How does a binder grip a surface where oily side chains sit among charged ones? On the pyocin activator protein PrtN, the site mixes tryptophan, leucine and proline with arginine and glutamate, so a nanobody must cover nonpolar patches while leaving polar groups a partner or access to water.

The target sequence: MTTLPATLEQLRRRYDRPCLPLDEVRAEWLPHINSEEHLLKQIRLGRIRLRYTRLHSRKGIPVVYLDDLARWLLSRNPSNTQPAGHLPAFNSNGDTAP

The starting nanobody: EVQLVESGGGLVQPGGSLTLSCAASGSISSIGIMAWYRQAPGKKRELVAGIYRPGFPFYMDSVKGRFTISRDNAKNSVYLQMNSLRAEDTAVYYCAAYVDKGDGYEAYWGQGTLVTVSS

Co-folded model of the target and the binder:
Amino acid sequence: MTTLPATLEQLRRRYDRPCLPLDEVRAEWLPHINSEEHLLKQIRLGRIRLRYTRLHSRKGIPVVYLDDLARWLLSRNPSNTQPAGHLPAFNSNGDTAP
Amino acid sequence: EVQLVESGGGLVQPGGSLTLSCAASGSISSIGIMAWYRQAPGKKRELVAGIYRPGFPFYMDSVKGRFTISRDNAKNSVYLQMNSLRAEDTAVYYCAAYVDKGDGYEAYWGQGTLVTVSS
């Protein structure tokens, strides 16, 4: 569930493919990013550390292998963030406490 | 900006069941994870379960097999089905929404709903 093997197994059951087009990952996982071009820009700027691969050539479609997707998802999972016991970043109505 | 409204808390006997609901509104397209936390009297708030936007759940060990989290993106809601409840599950339960900010998150919290497990 919160480990790489468990996450990868869940992804493999869901997608039944070794990789997904980057735009499919965007649409399902990052729908607030409005286009593949914007997502590529965020990745190039280092703002989103999601690894992708271009199939067959430098002009090939960008894809995300499920193991790279699984690693990215785990890095964002609150159960795997440091056990500093901290709540997520202060937000919600500007308050710092629950 | 995201608002969260929890419901479904109450008094239940040991071994009983309860379903918590949390409805999200506002800027919801960027919510990557929704989660439930709980805080028992005199204890720190702890993560219970969470679910990624496409419906991939995760659970802490203490609730695995007893609790089920689900997410309805059309209704922008998350549910926590709690079965086989025990006295140690007594707590205020909080819904959290994690809004994607690059590789980080901003978190939004509900007001909490009390679950009491007592005979």

All structures here are generated by a model, and the effects on binding are predicted from them, not measured. Residues are numbered sequentially along each chain, not by an antibody scheme. Mutations are always in the nanobody, whose binding loops are CDR1, CDR2 and CDR3. Each design is built on and compared with the working design, the best so far, initially the starting nanobody.

What happens with Tyr52 to Arg and Tyr59 to Pro in CDR2, plus Asp103 to Asn in CDR3?

Prediction: Affinity is expected to fall sharply, and no reliable bound structure emerges. Tyr52 ordinarily lies against target Trp29, Leu73 and Asn77, Asp103 pairs with target Arg49, and Tyr59 only grazes target Met1. Losing the ring at 52, removing the charge or constraining the backbone with proline could each be responsible.

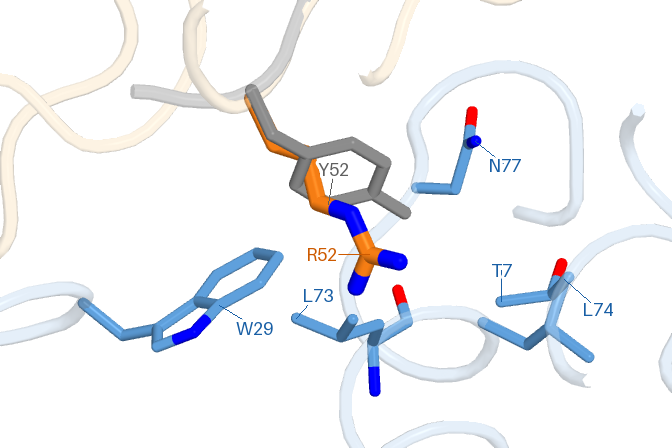
Tyr52 to Arg overlaid on the earlier pose, with the old side chain gray, the new one orange, and target residues including Trp29, Leu73 and Asn77 blue. The close-ups each come from a single predicted structure, whose polar contacts are dashed; some don't hold up in repeat predictions, and the text doesn't count them.

What about Phe58 to Tyr in CDR2, with Tyr105 to Glu and Tyr108 to Val in CDR3?

Prediction: The combination is expected to reduce affinity greatly. The original rings meet the target at Asn77 and Pro78, at Arg76, and at Asn91, respectively. Glutamate might seem a natural partner for that arginine, but this design cannot be placed confidently, and the cause stays unresolved.

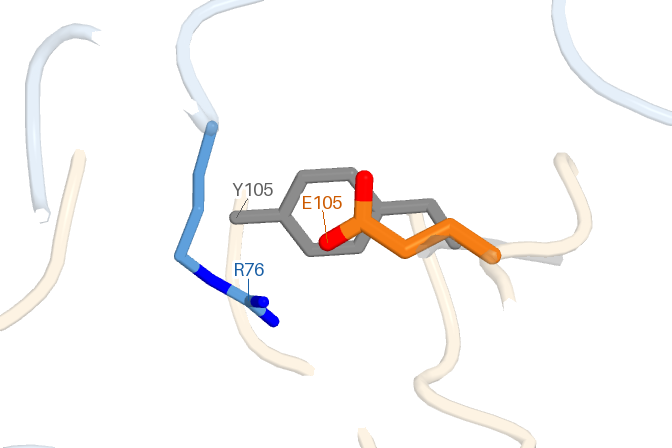
Tyr105 to Glu beside target Arg76, overlaid on the earlier pose.

Does Ser29 to Glu in CDR1 make a difference?

Prediction: It is expected to enhance affinity, and Glu29 enters the working design. Both side chains merely brush target Pro31 and His32, while binder Tyr52 gains a contact with target Met1. The local contacts do not explain the improvement.

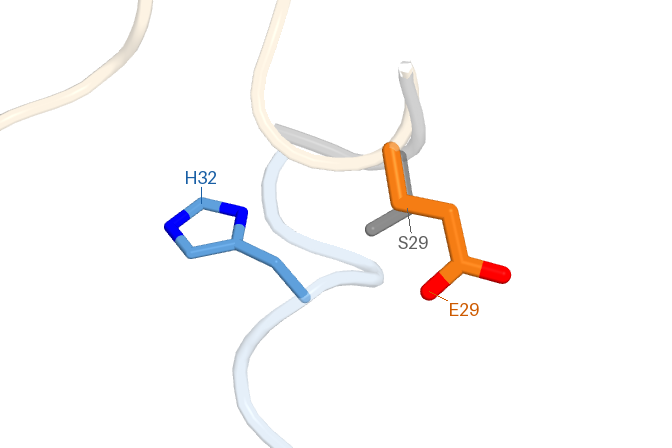
Ser29 to Glu near target His32.

How does Pro54 to Ile in CDR2 fare?

Prediction: A large loss of affinity is expected. Pro54 rests against target Glu28 and Trp29, and its backbone hydrogen-bonds to target Arg14. Branched isoleucine may fit this spot poorly, though there is no dependable pose to show it.

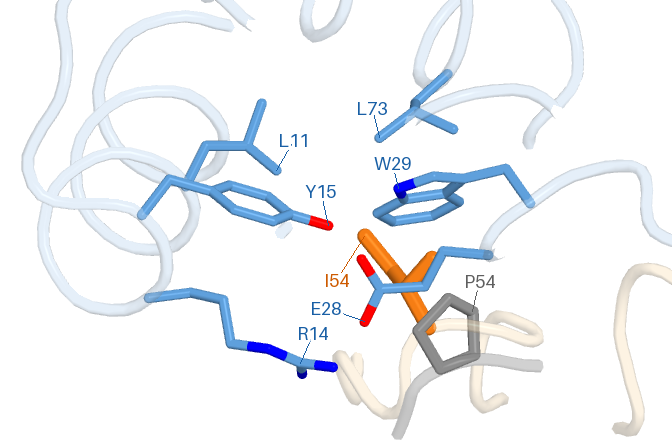
Pro54 to Ile overlaid on the earlier pose, near target Arg14, Glu28 and Trp29.

What if Pro54 to Glu is paired with Asp100 to Tyr in CDR3?

Prediction: The pair is expected to reduce affinity steeply, leaving the binding arrangement uncertain. Tyrosine cannot keep the salt bridge from Asp100 to target Arg76, and glutamate would bring a negative charge near target Glu28. Either could be costly.

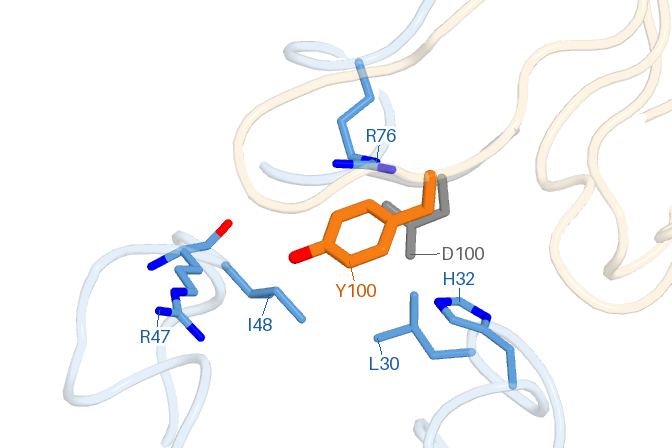
Asp100 to Tyr overlaid on the earlier pose, near target His32, Arg47 and Arg76.

What follows from Glu29 to Ser together with Tyr52 to Phe?

Prediction: Much weaker binding is expected. Tyr52 hydrogen-bonds to target Asn77 and the backbone of target Leu73, and phenylalanine lacks its hydroxyl. Since the other mutation only restores the starting serine, that hydroxyl probably matters, although the new contacts cannot be trusted.

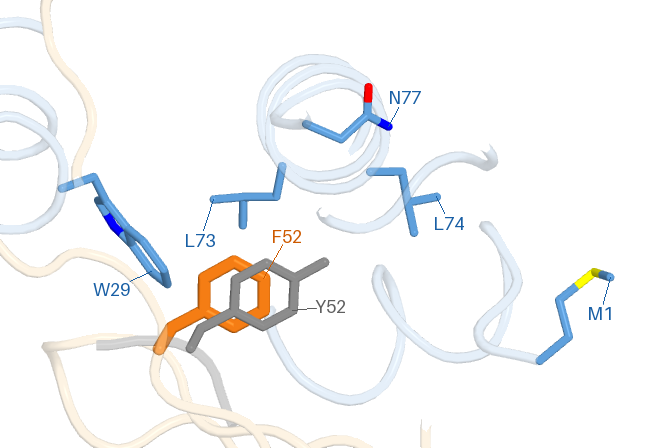
Tyr52 to Phe among target Trp29, Leu73 and Asn77.

How do Pro54 to Asn and, in CDR3, Gly102 to Tyr work together?

Prediction: They are expected to enhance affinity, and both are carried forward. Asn54 keeps proline's contacts and adds a hydrogen bond to the backbone of target Glu28. Tyr102 trades glycine's backbone bond to target Arg76 for packing against target Ile33 and Gln42. The nanobody also shifts, bringing its own Ile33 and Tyr105 onto target Pro78 while loosening some CDR2 contacts. Neither mutation can be credited alone.

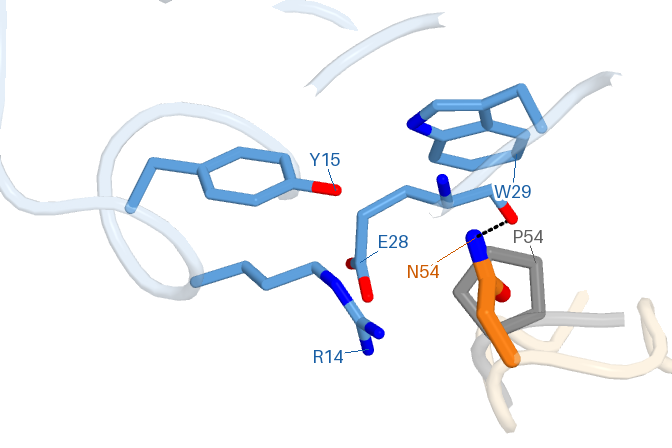
Pro54 to Asn beside target Arg14, Tyr15, Glu28 and Trp29.

What comes of Tyr98 to Ile and Tyr102 to Asn, both in CDR3?

Prediction: Affinity is expected to drop markedly. Ile98 still meets target Pro78 in a shifted pose, but Asn102 leaves target Ile33 and only skims target Gln42 and Arg47. The smaller side chains plausibly cover the surface less well than the rings.

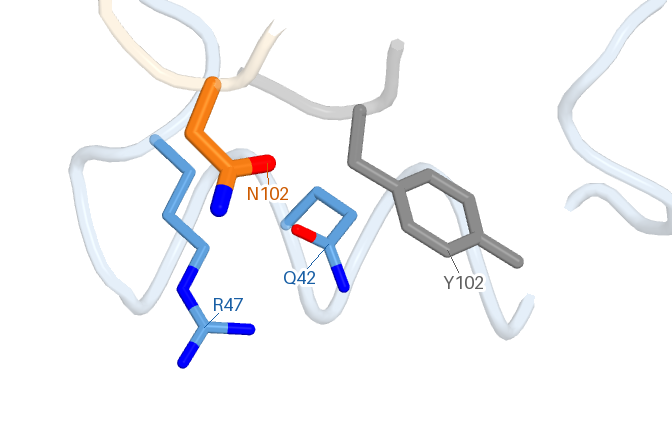
Tyr102 to Asn near target Gln42 and Arg47, with the old binder overlaid on the new pose.

And Tyr98 to Ser on its own?

Prediction: This is expected to reduce affinity greatly. Tyr98 lies against target Pro78, and aromatic faces pair well with proline rings. Serine is probably too small to supply that packing, though no convincing complex is available to check.

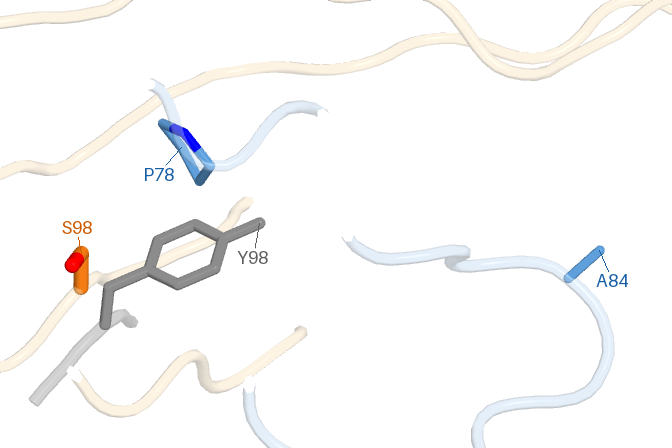
Tyr98 to Ser near target Pro78 and Ala84.

Where do Tyr102 to Thr and Tyr105 to Ile lead?

Prediction: Far lower affinity is expected, with no settled pose. In the working design, Tyr102 covers target Ile33 and Gln42, while Tyr105 touches target Pro78 and hydrogen-bonds to target Arg76. Short, branched replacements may not reach these partners.

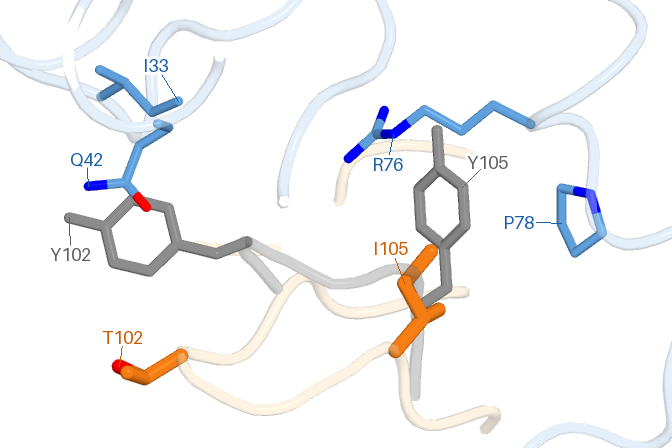
Tyr102 to Thr and Tyr105 to Ile overlaid on the earlier pose, with target Ile33, Gln42, Arg76 and Pro78.

What does Phe56 to Met in CDR2 do?

Prediction: It is expected to reduce affinity sharply. Methionine touches the same target residues, Gln10, Leu11 and Trp29, but the pose moves, and binder Asn54 and Tyr105 lose hydrogen bonds to target Glu28 and Arg76, respectively. A flat, rigid ring may seat the nanobody better than a flexible chain.

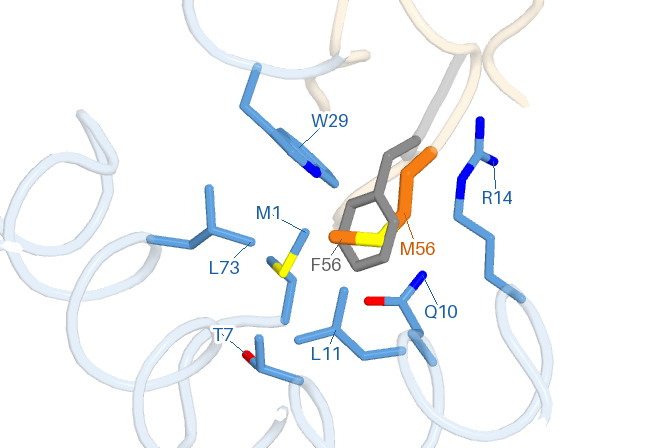
Phe56 to Met among target Gln10, Leu11, Arg14 and Trp29.

How does the site respond to Tyr102 to Asp alone?

Prediction: Affinity is expected to decline. Packing against target Ile33 and Gln42 gives way to glancing contacts with target His32, Gln42, Arg47 and Ile48. A negative charge near arginine apparently does not make up for the ring.

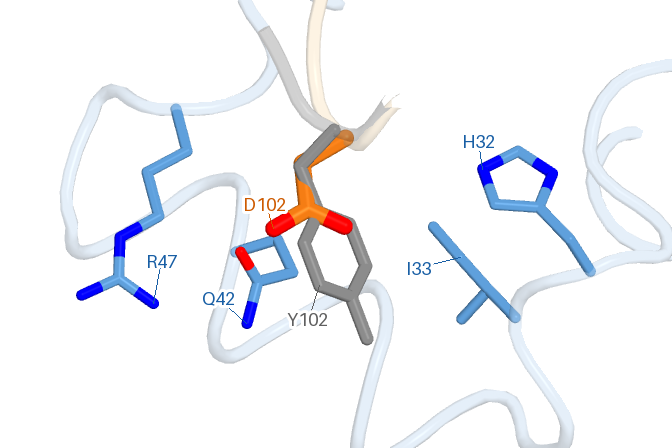
Tyr102 to Asp near target His32, Ile33, Gln42 and Arg47.

What is the effect of Phe56 to Tyr?

Prediction: The added hydroxyl is expected to reduce affinity greatly. The ring keeps its neighbours and adds target Arg14, but the nanobody shifts and its Tyr105 leaves target Pro78. The contacts hardly explain so large a loss; one possibility is that a hydroxyl is costly to bury beside target Leu11 and Trp29.

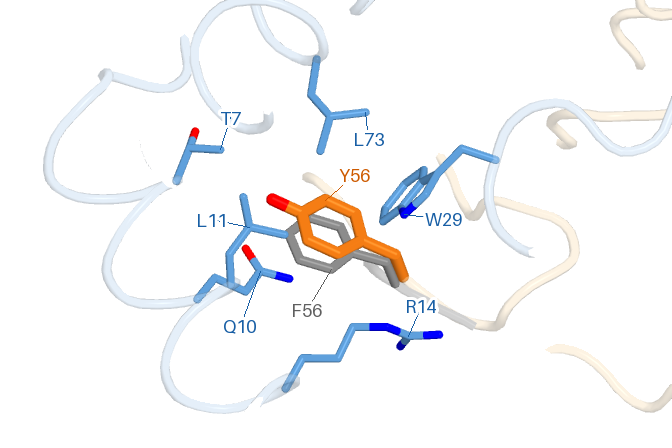
Phe56 to Tyr among target Gln10, Leu11, Arg14 and Trp29.

What if Asn54 to Pro joins Tyr98 to Phe and Gly104 to Asp in CDR3?

Prediction: Lower affinity is expected. Pro54 lacks the hydrogen bonds to target Arg14 and Glu28 here, Phe98 stays on target Pro78, and Asp104 gains a backbone bond to target Arg76, which glycine only grazes. With gains and losses in a shifted pose, no single cause stands out.

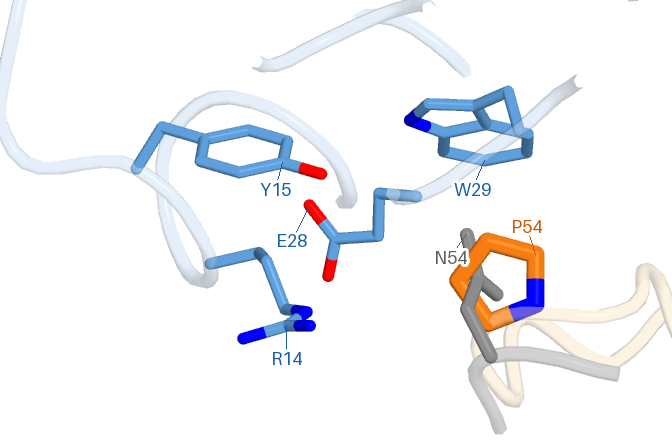
Asn54 to Pro beside target Arg14, Tyr15, Glu28 and Trp29.

What if Asn54 to Pro comes with the CDR3 mutations Tyr105 to Trp and Ala107 to Val?

Prediction: This set is expected to enhance affinity, and all three enter the working design. Pro54 gives up the bond to target Glu28 but keeps the one to target Arg14. Trp105 leaves target Pro78, lies along target Arg76 and hydrogen-bonds to its backbone; a broad ring plausibly suits arginine's flat, charged end. Position 107 makes no lasting contact before or after. As the pose adjusts, binder Tyr52 regains its bond to target Leu73. The credit belongs to the combination.

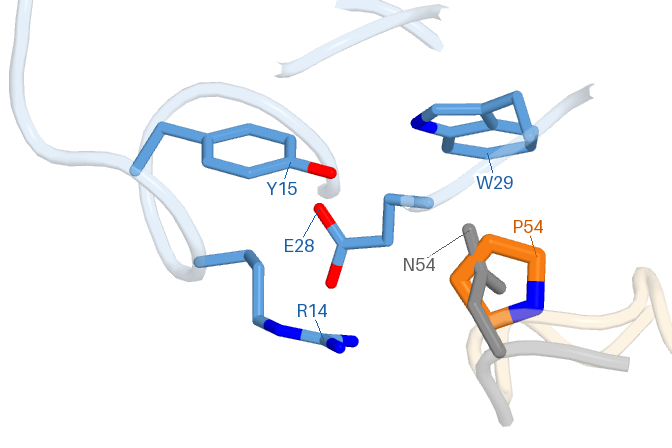
Asn54 to Pro with target Arg14, Tyr15, Glu28 and Trp29 around it.

How do Glu29 to Arg and Trp105 to Leu compare?

Prediction: They are expected to reduce affinity. Arg29 remains peripheral, near target His32. Leu105 still touches target Arg76 but loses the hydrogen bond, and binder Tyr102 slips off target Arg47 and Ile48. The contacts point toward position 105, although the charge reversal may contribute.

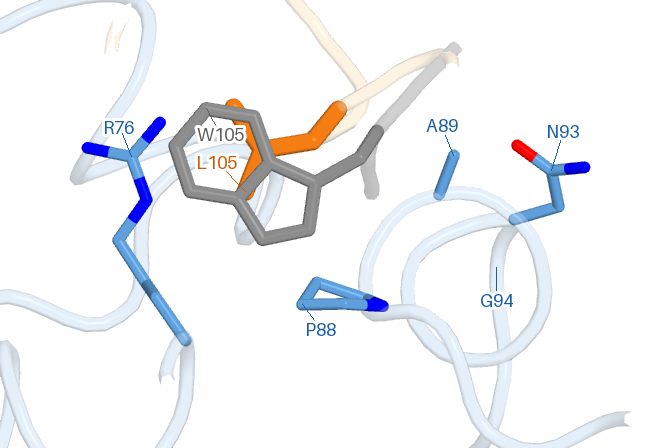
Trp105 to Leu with target residues including Arg76, Pro88 and Ala89.

What about Arg53 to Met and Phe58 to Ser in CDR2, alongside Tyr102 to Gln?

Prediction: A steep fall in affinity is expected, and the nanobody's placement becomes unreliable. Arg53 normally meets target Pro31; Phe58 covers target Met1, Asn77 and Pro78; and Tyr102 spans target Ile33, Gln42, Arg47 and Ile48. Packing could suffer at any of these patches.

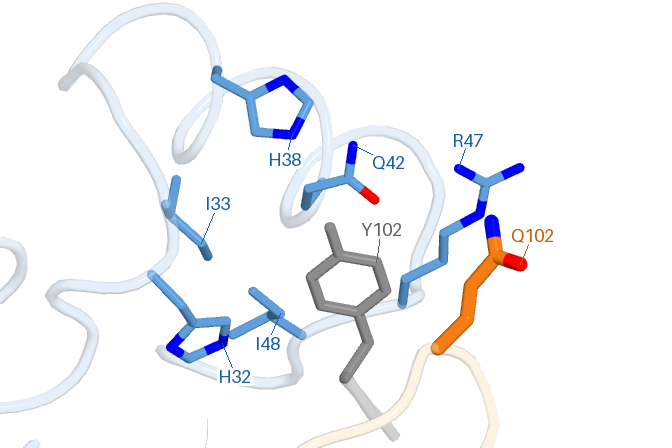
Tyr102 to Gln overlaid on the earlier pose, near target Ile33, Gln42, Arg47 and Ile48.

What results from Phe56 to Leu, Tyr102 to Asp and Trp105 to Tyr?

Prediction: Together they are expected to reduce affinity greatly. Leu56 loses target Arg14, and Tyr105 only brushes target Arg76 and Pro78. Asp102 forms a salt bridge with target Arg47 but abandons tyrosine's other partners, suggesting that a new charge pair cannot repay so much lost packing.

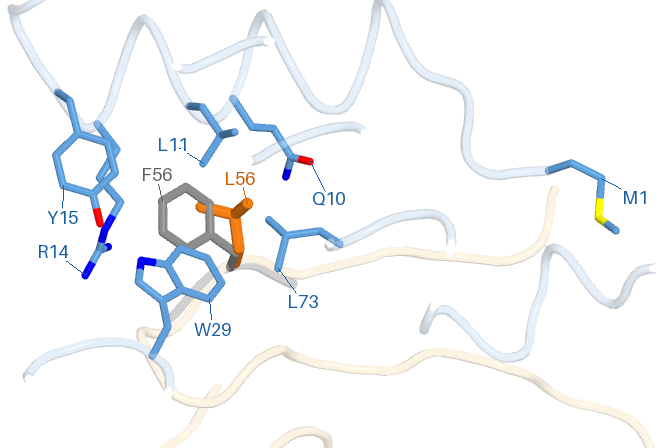
Phe56 to Leu among target Gln10, Leu11, Arg14 and Trp29.

The best design overall carries Ser29 to Glu, Gly102 to Tyr, Tyr105 to Trp and Ala107 to Val, with proline back at 54. Its interface is modelled with confidence, and it is expected to bind far more strongly than the starting nanobody.

Its sequence: EVQLVESGGGLVQPGGSLTLSCAASGSIESIGIMAWYRQAPGKKRELVAGIYRPGFPFYMDSVKGRFTISRDNAKNSVYLQMNSLRAEDTAVYYCAAYVDKYDGWEVYWGQGTLVTVSS

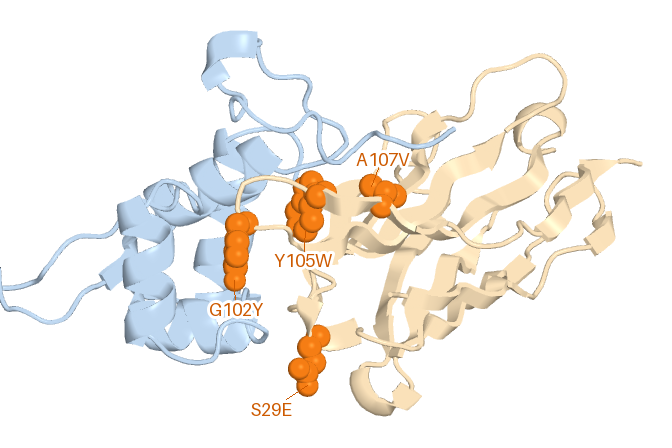
The whole final complex, with the target pale blue, the binder pale orange and side chains that differ from the start as orange spheres.

So what does PrtN want from a binder?

The predictions favor aromatic packing supported by hydrogen bonds. In CDR2, they favor Tyr52, with its hydroxyl, beside target Leu73 and Asn77, and Phe56 against target Leu11 and Trp29. Proline and asparagine both appear at 54 in favored designs. Binder Phe58 and Tyr98 supply rings around target Pro78. In CDR3, Tyr102 covers the patch around target Ile33 and Gln42, while Trp105 and the acidic Asp100 engage target Arg76, though positions 58, 100 and 105 change only alongside others. Glutamate is favored over serine at 29, for reasons the contacts leave unclear.

The predictions argue against isoleucine at 54, methionine or tyrosine at 56, and trading interface rings for small polar side chains, even where a target arginine offers a charge partner.